# Fitting a helical minibinder to ATP synthase subunit delta

The site on ATP synthase subunit delta from Coprococcus posed a mixed chemical problem. Aromatic and aliphatic side chains lay beside charged ones and a glycine-rich loop, so a binder had to cover greasy surface while accommodating charges and exposed backbone. No assay was performed; all structures and effects on binding were predicted by a model.

Target sequence, possibly a single domain: MTQKAINYGIVLYQLGISQDMVEEIKALVDENLELADALASPVVEHAEKRKVIDRVFDRFGSKELVNFMKTLCDNDGFDMINDIFDEYEKYAKEQQDILSATLYYVTPPTDKQKAGIEDFLMKEYGSKAVQLSMVEKKELIGGFVIRTGDREYDRSILGRYKSLRQKLVMR

Starting binder: GKLSAEEQKRILADIIFELVDELEAALENPADLSDDEIAVLRTLLENYREALEALFPDDDEYRRFYRAYRRRRRRAARD

Predicted complex (target, then binder):
Amino acid sequence: MTQKAINYGIVLYQLGISQDMVEEIKALVDENLELADALASPVVEHAEKRKVIDRVFDRFGSKELVNFMKTLCDNDGFDMINDIFDEYEKYAKEQQDILSATLYYVTPPTDKQKAGIEDFLMKEYGSKAVQLSMVEKKELIGGFVIRTGDREYDRSILGRYKSLRQKLVMR
Amino acid sequence: GKLSAEEQKRILADIIFELVDELEAALENPADLSDDEIAVLRTLLENYREALEALFPDDDEYRRFYRAYRRRRRRAARD
């Protein structure tokens, strides 16, 4: 029971449903006890629940949300909906404390070098942990590039070459 | 203009020499650098040196290019 709610909460987050949208959905469910009762009822046919889900949740503009709600109801899990919201919020908070970054490299870093890069990023961003994705990019020639969301730390030989060419083309 | 292989090699080598000089200078006077920053710079320095080794498997050729680079840098600093 608790593990199912955890799993559904993680899935809801991984589908890209935002915290703002989850809050709107929670408010909708809280305001409409008859709706919640119908979707949780063992005597309402799954086909009828799916029709209600289409009508109620289509307005959020997310086919992922609609499919999630249908799957939840098909598995008779709507009675866990508030637990699922709680697990979503817990998981979302944990993900906000984890920095997602990508390292583009020529020479694969050793474990020690990787740990050093992760420690640097954690201190630079004030994060609790780093998920560092590793992508080989030999065209960099040497050094590496670190991308964190919309910020980029380019310390590659290729990057230096491009910067030099920009200056020579009369800038 | 299409650059000869020799000219392309010189340009690339000069870029890498300059990057190494910058990192070596920073690591020589690390007073404003955290331990984490030092570790990252040492990783970069190792990466640049590996690129130089790949570019110059012949040590005599490496030394010739390096001496020419140093000469150009000293001349530029005076001007």

The 79-residue binder met the site with two helices. The first lay against the target's Ile157, Arg160 and Tyr161, and the second ran from Phe120 toward the loop around Gly143. Throughout, residues numbered above 100 belong to the target and all others to the binder.

## Step 1: glutamate in place of Thr43, tyrosine in place of Glu50

On the second helix, Thr43 packed against the target's Gln113, while Glu50 hydrogen-bonded to Thr107. The pair of changes was predicted to weaken binding greatly. No reliable pose emerged, but a longer, charged residue at 43 may have fitted poorly, and tyrosine may have disrupted the hydrogen bond.

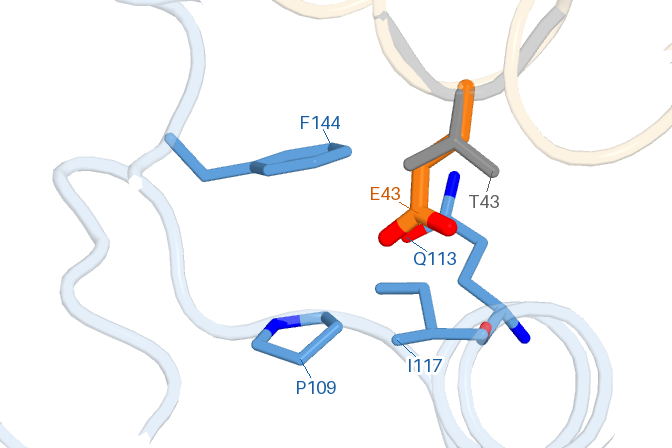
Glutamate in place of Thr43, overlaid on the earlier pose near Gln113 and Phe144, with the old side chain gray, the new one orange and target residues blue. In every panel, a dashed line is a polar contact in that particular model; the text follows the consensus of the predictions, so the two can differ.

## Step 2: aspartate in place of Glu22, phenylalanine in place of Glu37, leucine in place of Val40

Glu22 formed a salt bridge with Arg160, and Glu37 and Val40 both rested on Phe120. Compared with the best design so far, this variant had much lower predicted affinity. Its placement was uncertain. Aspartate may have been too short for the bridge, or the bulkier pair may have crowded Phe120.

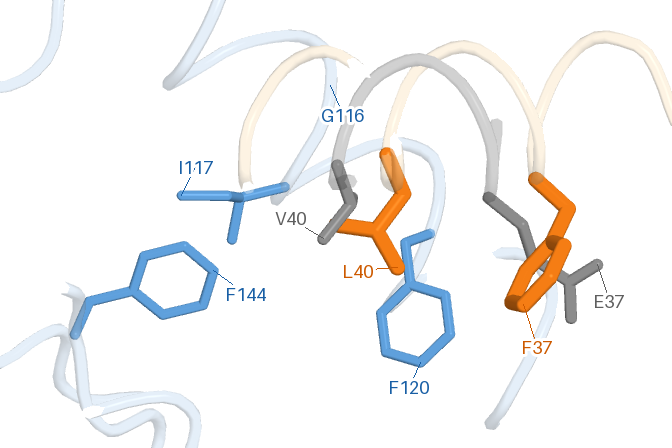
Leucine in place of Val40 and phenylalanine in place of Glu37, near Ile117, Phe120 and Phe144.

## Step 3: alanine in place of Glu18, leucine in place of Tyr48

Glu18 supplied the other salt bridge to Arg160. Tyr48 packed on Gly143 and Ile157 and hydrogen-bonded to the backbone of Arg155. With these changes, the modelled binder ended up binding far worse and could not be docked convincingly. Neither new side chain could make its predecessor's polar interaction, a plausible cause.

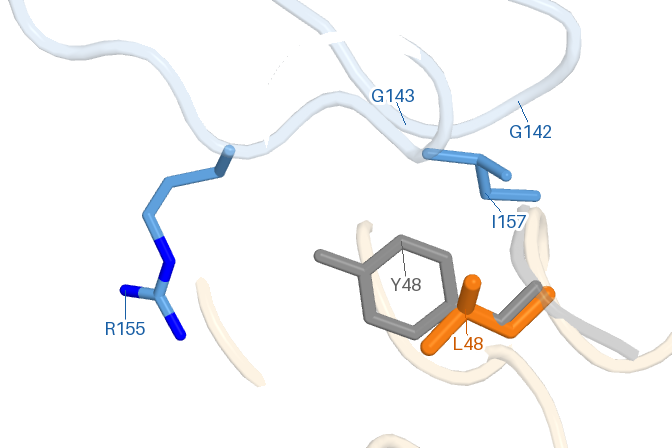
Leucine in place of Tyr48, overlaid on the earlier pose beside Gly143, Arg155 and Ile157.

## Step 4: phenylalanine in place of Leu19, glutamine in place of Glu22

Leu19 sat against Ile157 and Arg160, one helical turn from the Glu22 salt bridge. The changes were expected to weaken binding severely. Without a dependable structure, I could only infer that the ring was too bulky or that neutral glutamine was a poor partner for arginine.

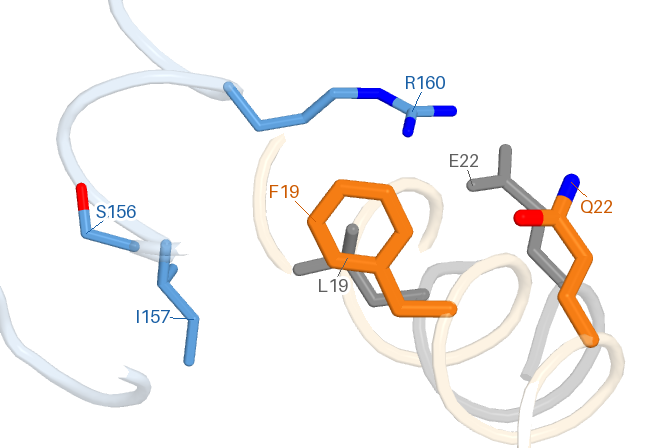
Phenylalanine in place of Leu19 and glutamine in place of Glu22, near Ile157 and Arg160.

## Step 5: glutamate in place of Leu12, leucine in place of Glu50

Leu12, on the first helix, touched Ile141, and Glu50 reached Thr107. Predicted affinity fell far below that of the best design so far, and the pose was unresolved. The changes put a charge at a hydrophobic contact and a hydrocarbon at a polar one; either mismatch could have been responsible.

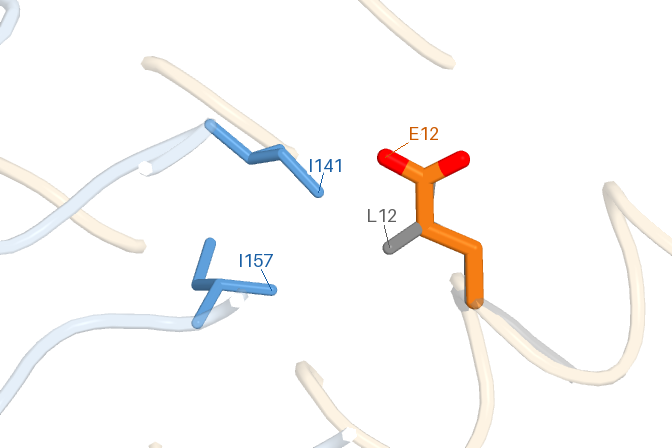
Glutamate in place of Leu12, overlaid on the earlier pose near Ile141 and Ile157.

## Step 6: valine in place of Ile16, aspartate in place of Glu22

Ile16 packed on Ile157, while Glu22 paired with Arg160. Here the binder ended up binding worse in the model. Val16 still reached Ile157, but Asp22 had no lasting contact. Leu19 lost both Ile157 and Arg160, while Ile11 and Leu12 gained Tyr161. The shorter side chains may have let the first helix shift.

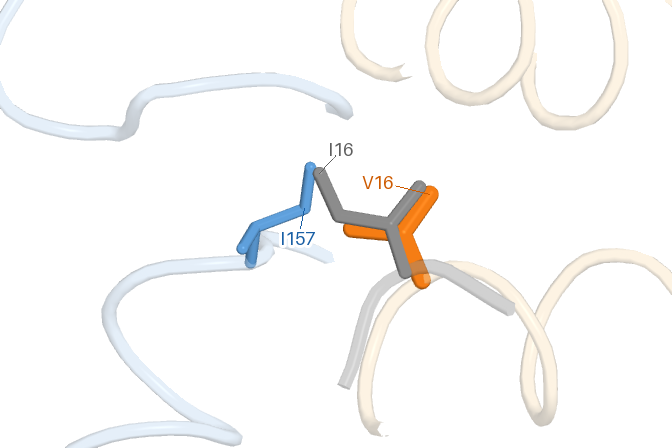
Valine in place of Ile16, beside Ile157.

## Step 7: asparagine in place of Asp36, serine in place of Thr43

Asp36 had mixed surroundings: it bridged to Lys123 and packed on Phe120, but also pressed against the like-charged Asp119. Thr43 lay on Gln113. Together the changes were predicted to weaken binding sharply. Asn36 merely grazed Gly116 and Asp119, Ser43 kept Gln113, and Val40 gained Phe144. The salt bridge was gone, but these contacts did not clearly explain so large a drop.

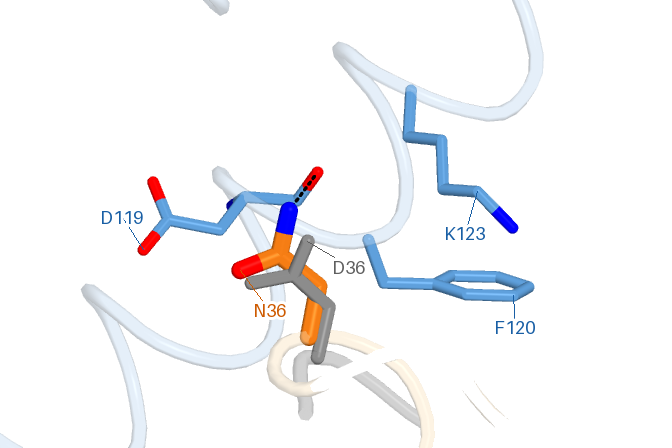
Asparagine in place of Asp36, near Asp119, Phe120 and Lys123.

## Step 8: valine in place of Ile11, glycine in place of Arg78

Neither Ile11, on the first helix, nor Arg78, in the tail, had a persistent contact with the target. Relative to the best design so far, the variant was predicted to have higher affinity, and both changes were carried forward. Val11 brushed Tyr161 and Gly78 made no steady contact, which left the gain largely unexplained.

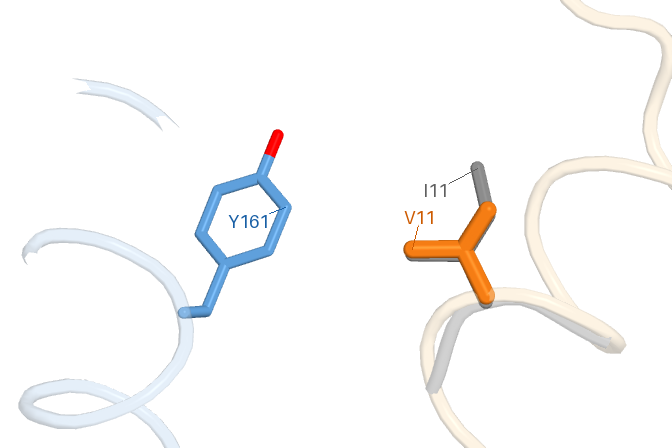
Valine in place of Ile11, near Tyr161.

## Step 9: tryptophan in place of Glu22, valine in place of Asn47, asparagine in place of Ala51

Glu22 bridged to Arg160, Asn47 lay on Gly143, and Ala51 lightly touched Ile141, Gly142 and Ile157. This binder ended up with far worse predicted binding and no trustworthy pose. Tryptophan could not form the bridge, and branching at 47 or extra bulk at 51 may have obstructed the target's loop.

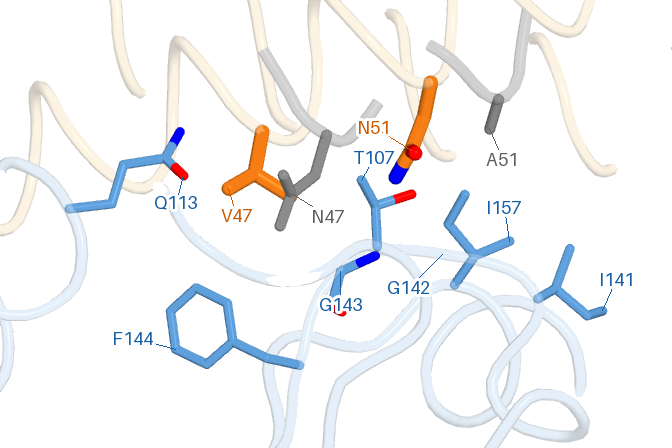
Valine in place of Asn47 and asparagine in place of Ala51, near Ile141, Gly142, Gly143 and Ile157.

## Step 10: tryptophan in place of Phe17, alanine in place of Leu41

Phe17, on the first helix, made no consistent target contact, and Leu41, on the second, only skimmed Arg155. The changes were computed to weaken binding greatly, leaving the pose undetermined. Such slight contacts offered no explanation; perhaps the binder's own packing was disturbed.

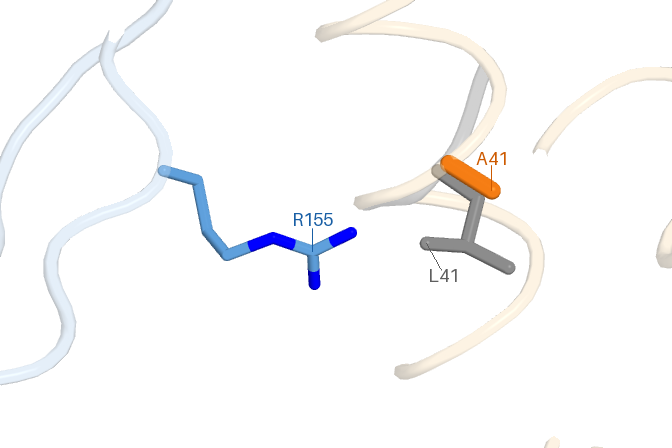
Alanine in place of Leu41, overlaid on the earlier pose near Arg155.

## Step 11: valine in place of Ile16, proline in place of Leu19

Both original residues packed on Ile157, and Leu19 also met Arg160. Against the best design so far, modelled affinity dropped steeply, with no credible docking. Both replacements offered less hydrophobic surface, and proline, lacking a backbone amide hydrogen, probably distorted the first helix.

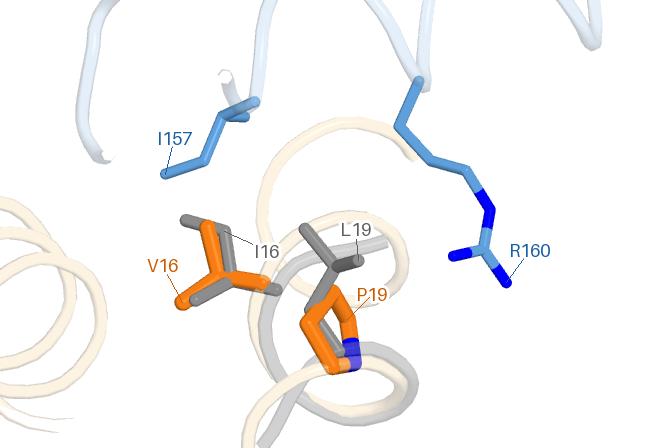
Proline in place of Leu19 and valine in place of Ile16, overlaid on the earlier pose near Ile157 and Arg160.

## Step 12: alanine in place of Glu37, glutamate in place of Arg42, arginine in place of Ala54

Of these second-helix residues, only Glu37 held a steady contact, with Phe120. The modelled binder ended up binding better, and all three changes were kept. Ala37 still packed on Phe120, Glu42 stayed clear of the target, and Val40 gained Ile117. Arg54 hydrogen-bonded to the backbone of Ile141. Arginine's reach plausibly added an anchor on the loop, although its contribution was not isolated.

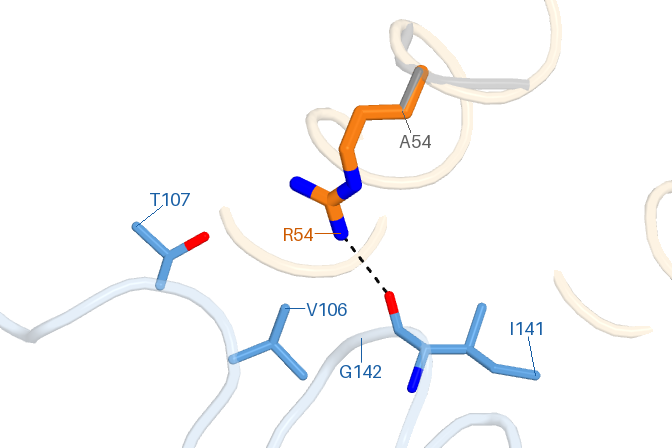
Arginine in place of Ala54, near Val106, Thr107, Ile141 and Gly142.

## Step 13: leucine in place of Ala37, tryptophan in place of Ala51

Ala37 rested on Phe120, and Ala51 just reached Ile141, Gly142 and Ile157. Enlarging both was predicted to weaken binding drastically. No firm pose was found. As in step 9, position 51 may have lacked room for more than a methyl group, though leucine could also have contributed.

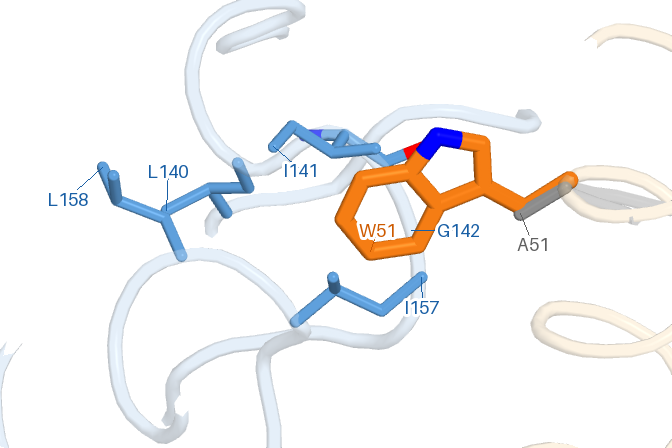
Tryptophan in place of Ala51, overlaid on the earlier pose near Ile141, Gly142 and Ile157.

## Step 14: isoleucine in place of Leu44, threonine in place of Asn47

Leu44 packed on Gly143, Phe144 and Arg155, with Asn47 alongside on Gly143. Predicted affinity was lower than for the best design so far. Ile44 kept Phe144 and Arg155 but lost Gly143, to whose backbone Thr47 now hydrogen-bonded. Tyr48 gained Gly142, while Glu50 lost its packing on Thr107. Two side chains branched close to the backbone may have changed how the helix sat, outweighing the new bond.

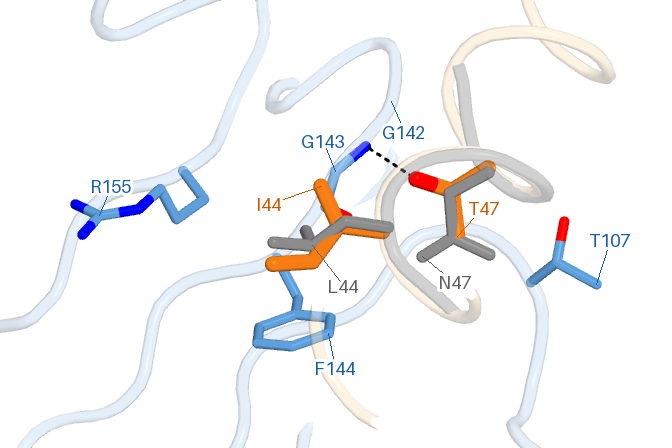
Isoleucine in place of Leu44 and threonine in place of Asn47, near Gly143, Phe144 and Arg155.

## Step 15: glycine in place of Asp36, glutamate in place of Ala37

Asp36 still lay between the attraction of Lys123 and the repulsion of Asp119, while Ala37 touched Phe120. The binder ended up with better predicted binding, and both changes were retained. Gly36 only brushed Gly116 and Phe120, and the restored Glu37 packed on Phe120. Ala39 gained Gly116, and Val40 and Thr43 gained Phe144.

Removing the side chain at 36 may have relieved repulsion and let the helix settle closer, which the larger asparagine of step 7 might not have allowed. The Lys123 bridge appeared dispensable in this setting.

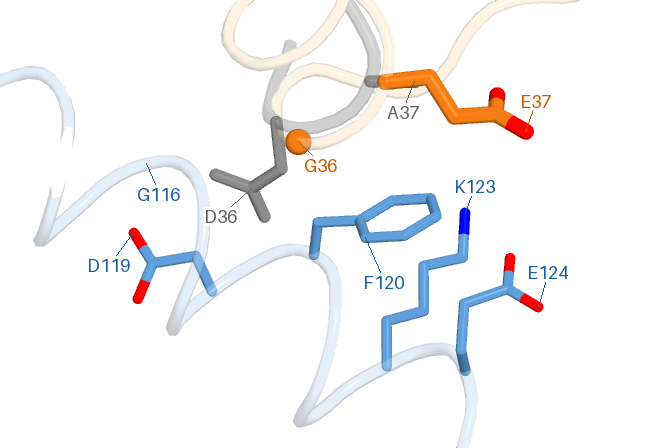
Glycine in place of Asp36 and glutamate in place of Ala37, near Gly116, Asp119, Phe120 and Lys123.

## Step 16: leucine in place of Ile16, phenylalanine in place of Tyr48

Ile16 and Tyr48 both packed on Ile157; Tyr48 also covered Gly143 and hydrogen-bonded to the Arg155 backbone. The changes were expected to weaken binding greatly, and the binder could not be placed with confidence. Phenylalanine, like leucine in step 3, lacked tyrosine's hydroxyl. That suggested the hydrogen bond mattered, although the reshaped side chain at 16 could have shared the blame.

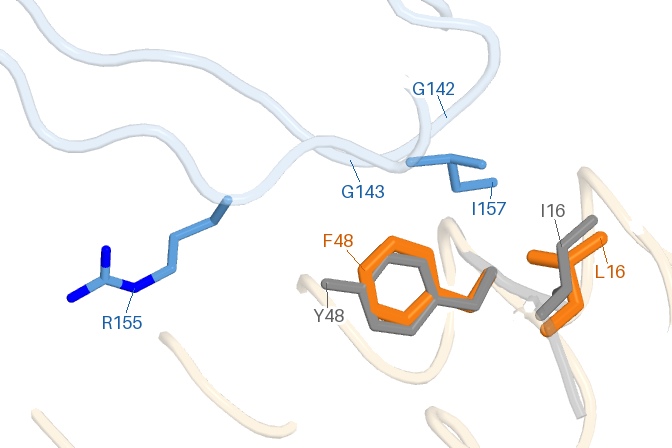
Phenylalanine in place of Tyr48 and leucine in place of Ile16, near Gly143, Arg155 and Ile157.

## The resulting design

The best design overall came from step 15. It differed from the start by Val11, Gly36, Glu42, Arg54 and Gly78, and was predicted to bind far better, with a confidently modelled interface.

Final binder: GKLSAEEQKRVLADIIFELVDELEAALENPADLSDGEIAVLETLLENYREALERLFPDDDEYRRFYRAYRRRRRRAAGD

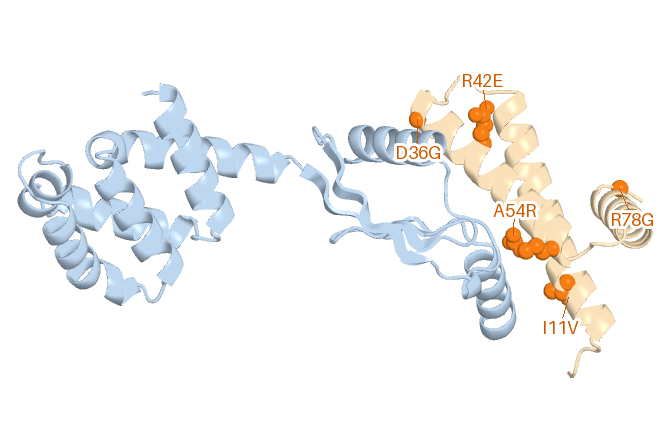
The whole final complex, with the target pale blue, the binder pale orange and side chains that differ from the start as orange spheres.

## What this target wants from a binder

On the first helix, the predictions favored aliphatic side chains at 15, 16 and 19, covering the target's Ile157, Arg160, Tyr161 and Leu164, with glutamates at 18 and 22 pairing with Arg160. On the second, they favored Val40, Thr43 and Leu44 around Phe144, and Asn47 against Gly143. Polar anchors completed the interface: Glu46 to Gln113, Glu50 to Thr107, Tyr48 to the Arg155 backbone and Arg54 to the Ile141 backbone. Small residues suited 36, 39 and 51, while glutamate and alanine both appeared in improved designs at 37.

The predictions argued against shortening or neutralizing Glu22, removing the Tyr48 hydroxyl, adding bulk near Phe120 or at 51, and putting charge at 12 or proline at 19. Because every step combined changes, these preferences for individual positions remained inferences.